Q: How does a nanobody grip a surface where acidic and greasy side chains share the same loops, beside strand and helix segments that each carry an arginine? That is the problem posed by this site on a CpXC domain-containing protein from Bacteroidia.

The target sequence is: MRKLLCPQCKVPTLYVKNAQGERRSVYVTDDYRVVPRNEGESLEGFDLDTVYCMGCSWSGSPRRLVLR

The starting nanobody is: QVQLVESGGGSVQAGGSLRLSCAASGRTSSIRYMAWFRQAPGKERENVAVIRIFSGKTYYAESVKGRFTISRDNAKNTVYLQMNSLKPEDTAVYYCAATPYYVADYSRPKLYDYWGQGTQVTVSS

The predicted pose of the binder on its target:
Amino acid sequence: MRKLLCPQCKVPTLYVKNAQGERRSVYVTDDYRVVPRNEGESLEGFDLDTVYCMGCSWSGSPRRLVLR
Amino acid sequence: QVQLVESGGGSVQAGGSLRLSCAASGRTSSIRYMAWFRQAPGKERENVAVIRIFSGKTYYAESVKGRFTISRDNAKNTVYLQMNSLKPEDTAVYYCAATPYYVADYSRPKLYDYWGQGTQVTVSS
């Protein structure tokens, strides 16, 4: 299973935010599932429509993530 | 594990309304998204509407925005699609789908693990 990448800097390390601005580290699989990077963490309450790159300033729709 | 049963399909004239229901049974507590898809003859199955179960957030295809509403009941085992201002191009088999996963592209049929049998909607001019 491969991870999708930031379209700008090509890293797979992303995060999502909740309404309180809390960050949750995730990766997105090549079949478009969103998975918490730290085992046992939940994505409940988090906005999954926008992802943020941990390696640069890019953010956007997960649909813009690239395979390579 | 999860069974989905659609109902409420039928024939109506253009401008009419229908309400589809999708009853879920089995291990329903793990479901994160439920969705409606449709497939017209000779076309690919396409997403119509999605609901993220716990937050209640909804998403719609552009072609149905303002006309269709996805909702769930208080028991959260049944999802509805209220279809208003129906057009002949809405004619299709409508499918209910569900997934226990958090997904980045909720409009993709391959991300849904459970599917209903489909219900026919026919809109005549």

A: It has to cover the nonpolar parts while finding partners for the polar groups it takes away from water. Every structure and binding effect discussed here is inferred by computation rather than observed. Each step mutates the baseline, meaning the best design so far. Numbering runs sequentially along each chain, not by an antibody scheme, and residues belong to the binder unless called the target's.

Q: Would S107→R with L111→F, both in CDR3, disrupt binding?

A: Yes, predicted binding is badly disrupted. S107 only grazes target R63, while L111 rests on target Y32, and the mutant cannot be placed reliably on the target. An arginine near another arginine could repel, or the phenyl ring could crowd its neighbours. Neither mutation is kept.

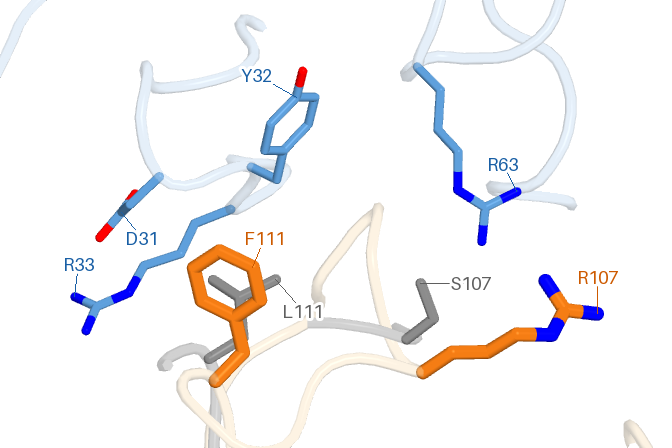
S107→R and L111→F near target D31, Y32, R33 and R63, with old side chains gray, new ones orange and target residues blue. The close-ups each come from a single predicted structure, whose polar contacts are dashed; the text follows the consensus of the predictions, so the two can differ.

Q: Consider R52→K in CDR2 with D105→R in CDR3. Does the pair raise, lower or preserve binding?

A: It lowers predicted binding, so the baseline stands. R52 hydrogen-bonds to the backbone of target L43 and F46 and lies against target L48, whereas lysine merely brushes target E44. At 105, a salt bridge with target R63 becomes a meeting of like charges. K57 also loses its salt bridge to target D49. Either mutation could be responsible.

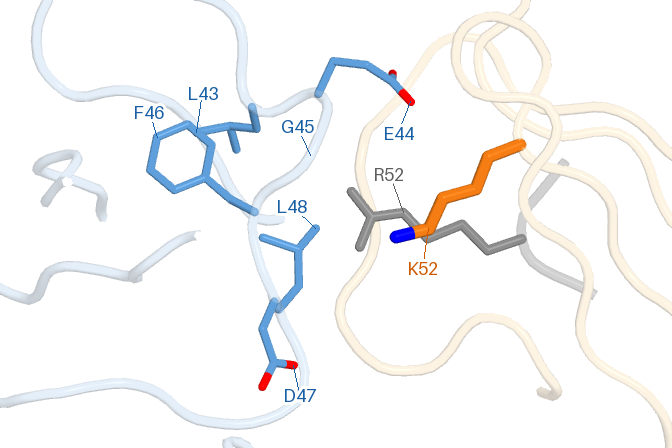
R52→K beside the target loop from L43 to L48.

Q: Is the interaction likely to be reinforced by A104→N in CDR3?

A: No, it is predicted to be severely undermined, and alanine stays. A104 makes a backbone-to-backbone hydrogen bond with target Y32 and nestles against target Y32 and P62. With asparagine, no dependable binding geometry emerges. A spot that suits a methyl group probably lacks room for a larger, polar amide.

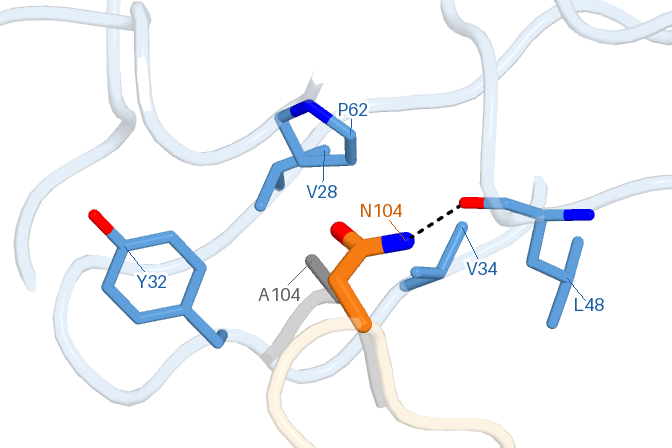
A104→N among target V28, Y32, V34, L48 and P62.

Q: Is Y102→H in CDR3 likely to strengthen binding?

A: No, it is expected to weaken it and is dropped. Y102 pairs its backbone with target V34, lies against target L43, E44 and L48, and hydrogen-bonds to that glutamate. Histidine keeps all this except the packing on target E44. The smaller, more polar ring may cover the leucine patch less well.

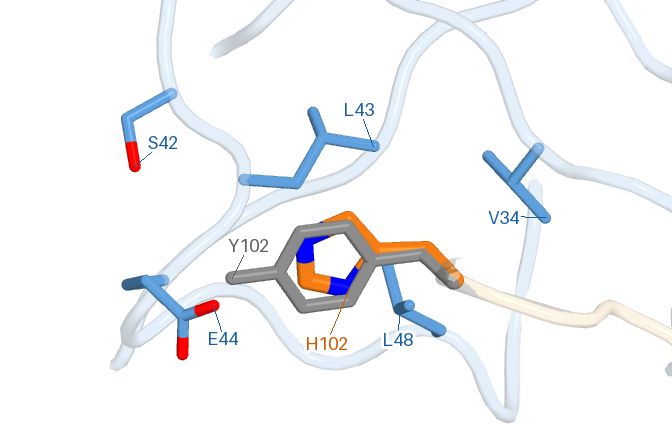
Y102→H with target V34, S42, L43, E44 and L48.

Q: Would V103→I, next door, disrupt binding?

A: No, it enhances predicted binding and enters the baseline. Both side chains only skim target Y32, R33, V34 and L48, so their contacts don't explain the gain. The extra carbon might help settle the loop between Y102 and A104.

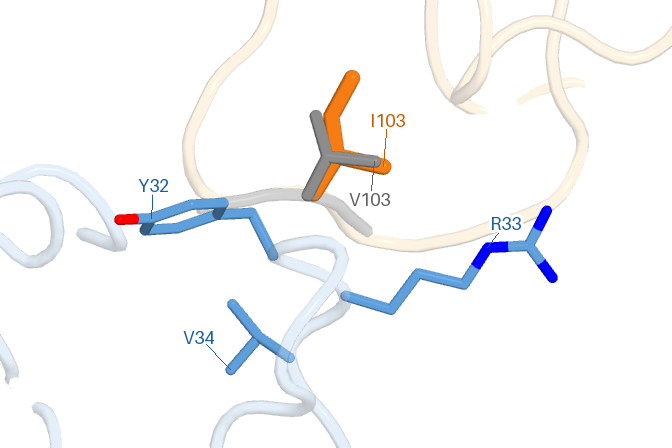
V103→I beside target Y32, R33 and V34.

Q: Take R108→K with L111→Y in CDR3. Does binding rise, fall or hold?

A: It falls sharply in the prediction, and both are discarded. R108 leans on target Y32, but lysine finds no lasting partner. Tyrosine at 111 touches target D31 and Y32, as leucine now does, while Y102 loses a hydrogen bond to the target E44 backbone. Arginine's flat guanidinium may suit an aromatic neighbour better than lysine's amine, though the bulk at 111 could matter too.

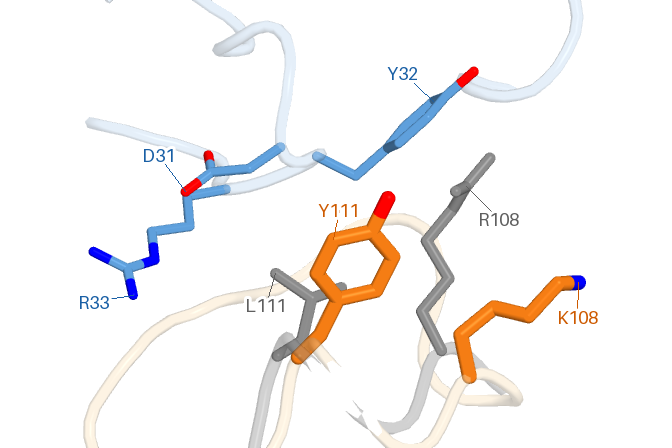
R108→K and L111→Y near target D31, Y32 and R33.

Q: Is I103→L likely to reinforce the interaction?

A: No, modelled binding stays about as it is, and isoleucine remains. Leucine makes the same glancing contacts. The Y102 bond to the target E44 backbone and the D113 salt bridge with target R33 both disappear, which suggests neither is decisive.

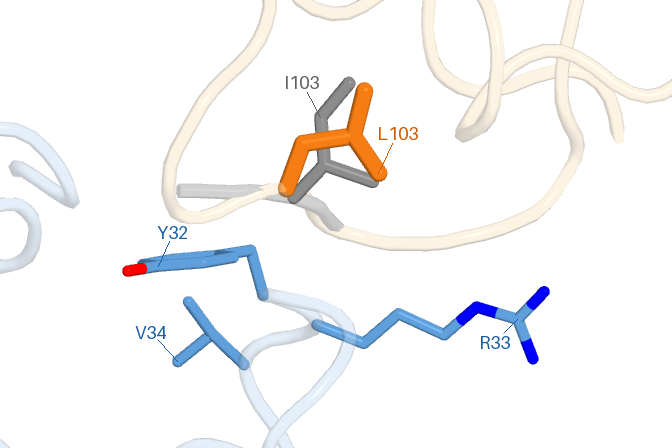
I103→L beside target Y32, R33 and V34.

Q: Are Y101→F and L111→H, both in CDR3, likely to strengthen binding?

A: No, they weaken it in the model and are set aside. Phenylalanine lies against target R33 just as tyrosine does. Histidine keeps leucine's neighbours and adds a hydrogen bond to the target D31 backbone. However, R108 leaves target Y32 and Y102 loses its bond to the target E44 backbone, so the new bond may not repay the disturbance around it.

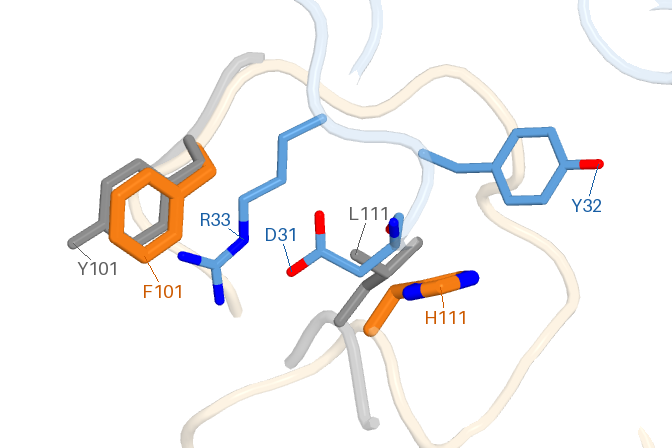
Y101→F and L111→H near target D31, Y32 and R33.

Q: Would S55→K in CDR2 with I103→D disrupt binding?

A: Yes, the predicted disruption is severe, and the baseline is unchanged. S55 barely reaches target E44 and I103 touches the target only lightly, yet the mutant has no trustworthy docked position. A carboxylate between the backbone-pairing residues may be costly to strip of water, but the lysine's share is unknown.

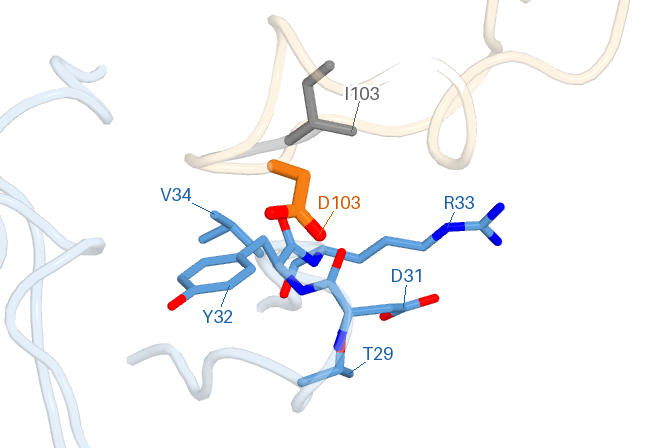
I103→D laid onto the earlier design's pose, with target T29, D31, Y32, R33 and V34.

Q: Consider L111→F with D113→E in CDR3. Is binding raised, lowered or preserved?

A: Predicted binding is greatly lowered, so neither is retained. Phenylalanine still meets target D31 and Y32, and glutamate still bridges to target R33. What goes is the contact of R108 with target Y32. Perhaps the larger side chains shift this end of the loop.

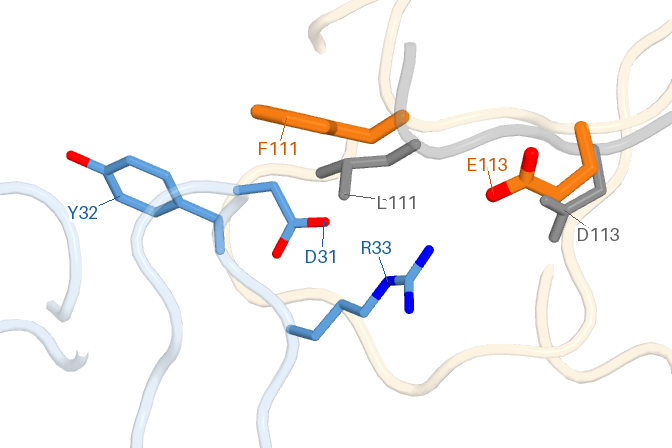
L111→F and D113→E near target D31, Y32 and R33.

Q: Is the interaction likely to be reinforced by the binder's Y33→R in CDR1 with Y59→R in CDR2?

A: No, it is computed to be strongly undermined, and both tyrosines stay. Binder position 33 grazes target L48 either way. R59 replaces tyrosine's hydrogen bond and packing at target D49 with a salt bridge, but K57 loses its own bridge there. R52 also lets go of target L43 and L48, while Y102 gains bonds to target S42 and L43. The added positive charges may unsettle those already in place.

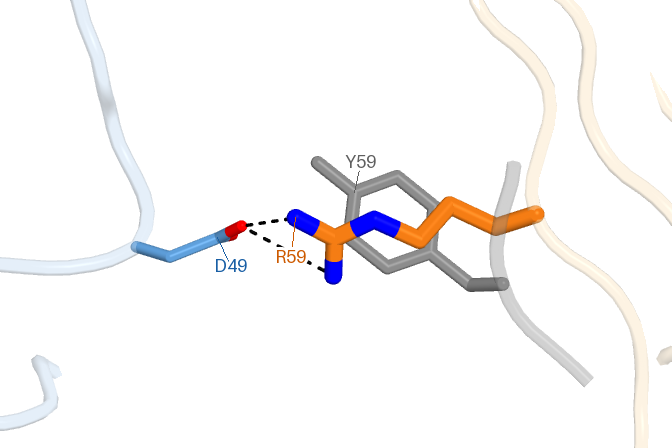
Y59→R beside target D49.

Q: Is R52→S with R108→K likely to strengthen binding?

A: No, predicted binding is far weaker, and the pair is rejected. R52's hold on the target loop and R108's contact with target Y32 vanish, and neither replacement engages the target steadily. Y102 picks up contacts with target V34, S42 and L43, apparently without making up the loss.

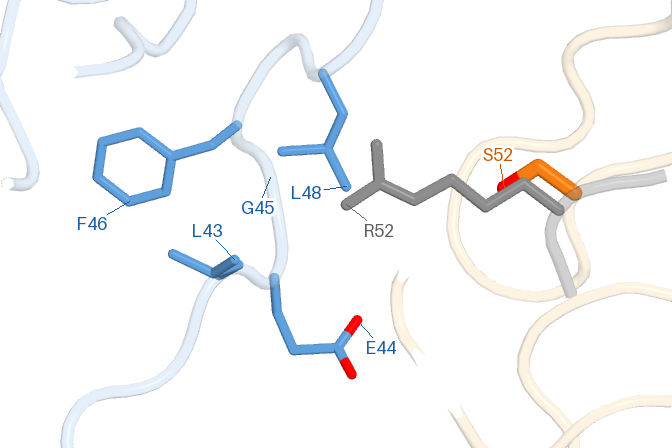
R52→S with target L43, E44, G45, F46 and L48.

Q: Would R52→S disrupt binding if paired with Y102→W?

A: Yes, heavily, according to the prediction, so the baseline holds. Serine again makes none of arginine's contacts. Tryptophan keeps the backbone pairing and spreads over target V34, L43, E44 and L48, but lacks tyrosine's hydrogen bonds to the glutamate. Y59 also parts from target D49. The larger ring doesn't rescue the serine, though its effect alone is unknown.

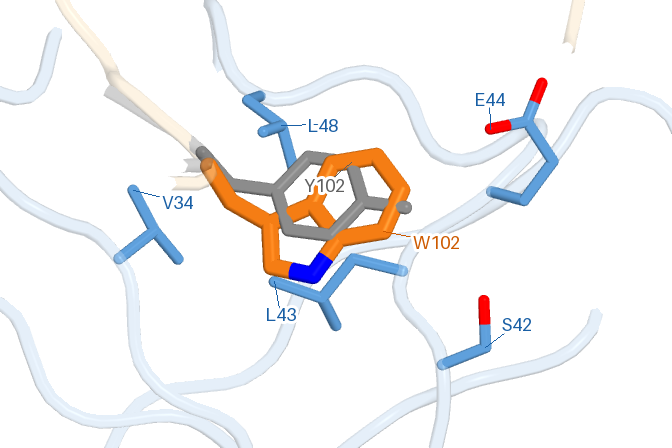
Y102→W with target V34, S42, L43, E44 and L48.

Q: Consider the binder's R32→K in CDR1 with P100→V in CDR3. Do they raise, lower or preserve binding?

A: They raise predicted binding, and both join I103 in the baseline. Binder position 32 only brushes target E44 before and after, and position 100 has no stable target contact in either form. D113 even loses its salt bridge to target R33. The contacts don't account for the gain, although replacing proline could let CDR3 sit more comfortably.

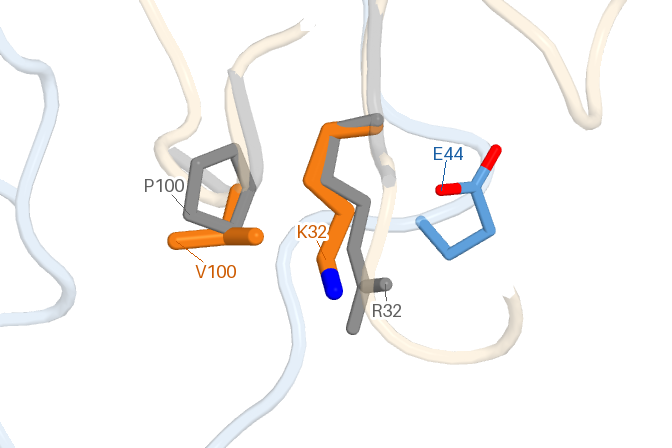
The binder's R32→K and P100→V, with target E44.

Q: Is the interaction likely to be reinforced by Y102→P with D105→F?

A: No, it is expected to suffer greatly, and both are dropped. No convincing complex is modelled. Proline lacks both the backbone NH available for pairing with target V34 and the aromatic ring that covers target L43 and L48. Phenylalanine cannot reproduce D105's salt bridge with target R63. Both changes may contribute.

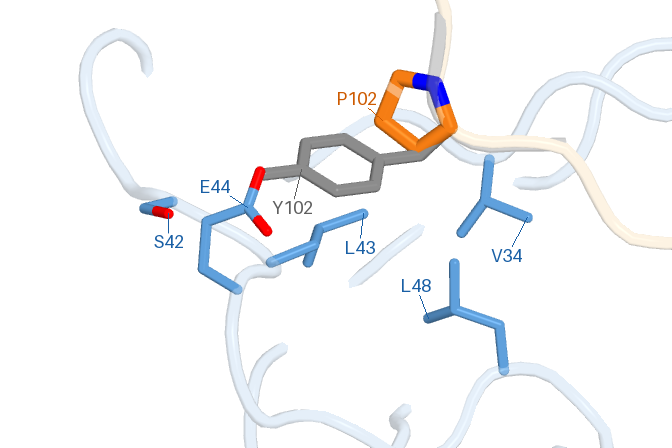
Y102→P with target V34, S42, L43, E44 and L48.

Q: Is Y59→N with D105→E likely to strengthen binding?

A: No, the prediction is roughly neutral, and the baseline is kept. Asparagine gives up target D49, and glutamate stays against target Y32 without bridging to target R63. A104 and L111 also lose their packing on target Y32. A new hydrogen bond from Y106 to target D49 may compensate in part.

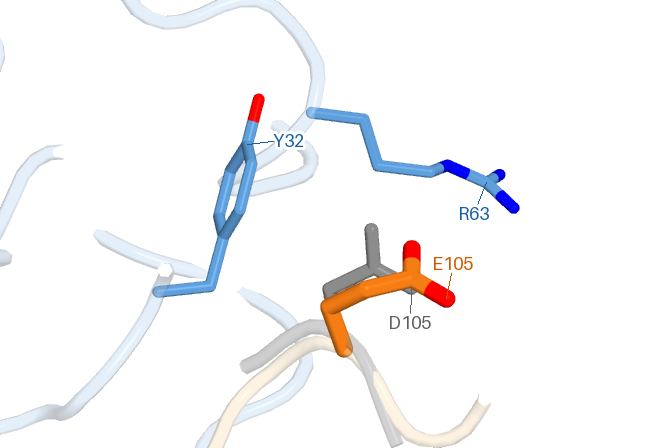
D105→E beside target Y32 and R63.

Q: Would F54→Y in CDR2 with Y106→F in CDR3 disrupt binding?

A: No, modelled binding improves, and both are carried forward. Either ring at 54 rests on target E44. Y106 just reaches target R63, whereas phenylalanine has no persistent contact, and Y102 stops packing against target E44. One hydroxyl is added and another removed, but the contacts don't reveal which helps.

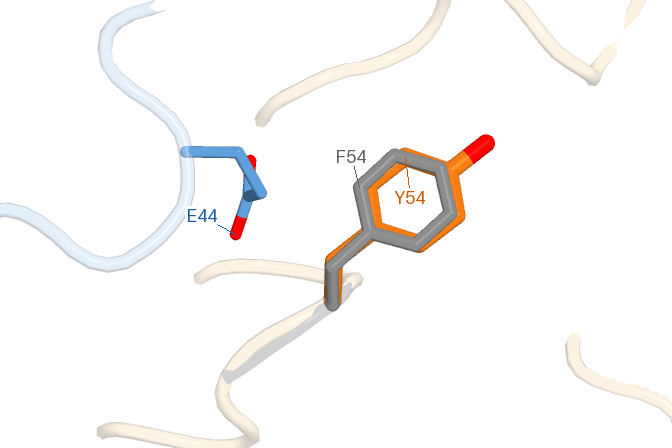
F54→Y beside target E44.

Q: Take R52→I alone. Does binding rise, fall or hold?

A: It is predicted to fall steeply, so arginine stays. Isoleucine's side chain cannot donate hydrogen bonds to the backbone of target L43 and F46, and it misses target L48 as well. K57 and Y59 both lose target D49, despite gains elsewhere by Y102 and D113. This suggests that R52 also holds its CDR2 neighbours in position.

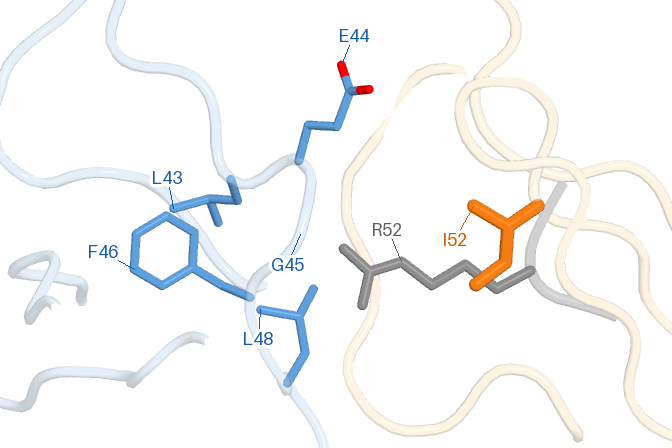
R52→I with target L43, E44, G45, F46 and L48.

Q: Is the interaction likely to be reinforced by Y101→F with D105→P?

A: No, computed binding is much poorer, and neither is adopted. Position 101 still lies on target R33. Proline trades aspartate's packing on target Y32 and R63, and its salt bridge, for a backbone hydrogen bond to that arginine. R108 comes off target Y32, although Y102 gains contacts with target S42 and E44. Proline may bend the loop unfavorably, but this step doesn't isolate it.

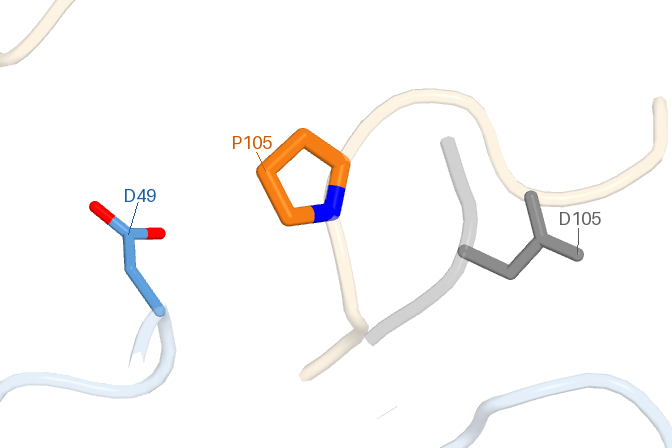
D105→P with target D49, the old binder laid onto the new pose.

Q: Which design comes out best overall?

A: The one carrying R32→K, F54→Y, P100→V, V103→I and Y106→F. Its predicted binding is far better than the starting nanobody's, and its interface is modelled with confidence.

Its sequence is: QVQLVESGGGSVQAGGSLRLSCAASGRTSSIKYMAWFRQAPGKERENVAVIRIYSGKTYYAESVKGRFTISRDNAKNTVYLQMNSLKPEDTAVYYCAATVYYIADFSRPKLYDYWGQGTQVTVSS

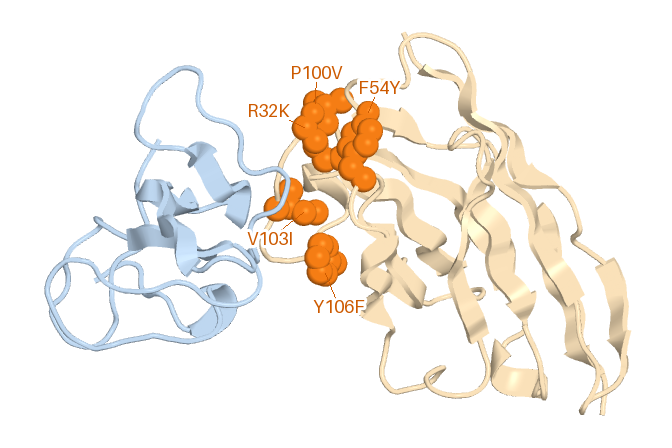
The whole final complex, with the target pale blue, the binder pale orange and side chains that differ from the start as orange spheres.

Q: So what does this target want from a binder?

A: The predictions favor a CDR3 that pairs its backbone with target V34 and Y32. That calls for tyrosine at 102 over target L43 and L48, an aliphatic residue such as isoleucine or leucine at 103, and a small alanine at 104. In CDR2, they favor arginine at 52 to hold the target loop's backbone, with K57 facing target D49 and an aromatic ring at 54 against target E44.

R108 on target Y32 and leucine at 111 also look preferred, though that evidence comes from paired mutations. Y59 and D105 make polar contacts, but can change together to asparagine and glutamate at little predicted cost, and the D113 salt bridge appears dispensable.

The predictions argue against replacing R52, putting histidine at 102 or putting asparagine at 104. More tentatively, they disfavor proline at 102 or 105, aspartate at 103, rings at 111, and extra positive charge near target R63 or D49. The predicted gains come from mostly conservative changes around the main contacts, leaving the central residues in place.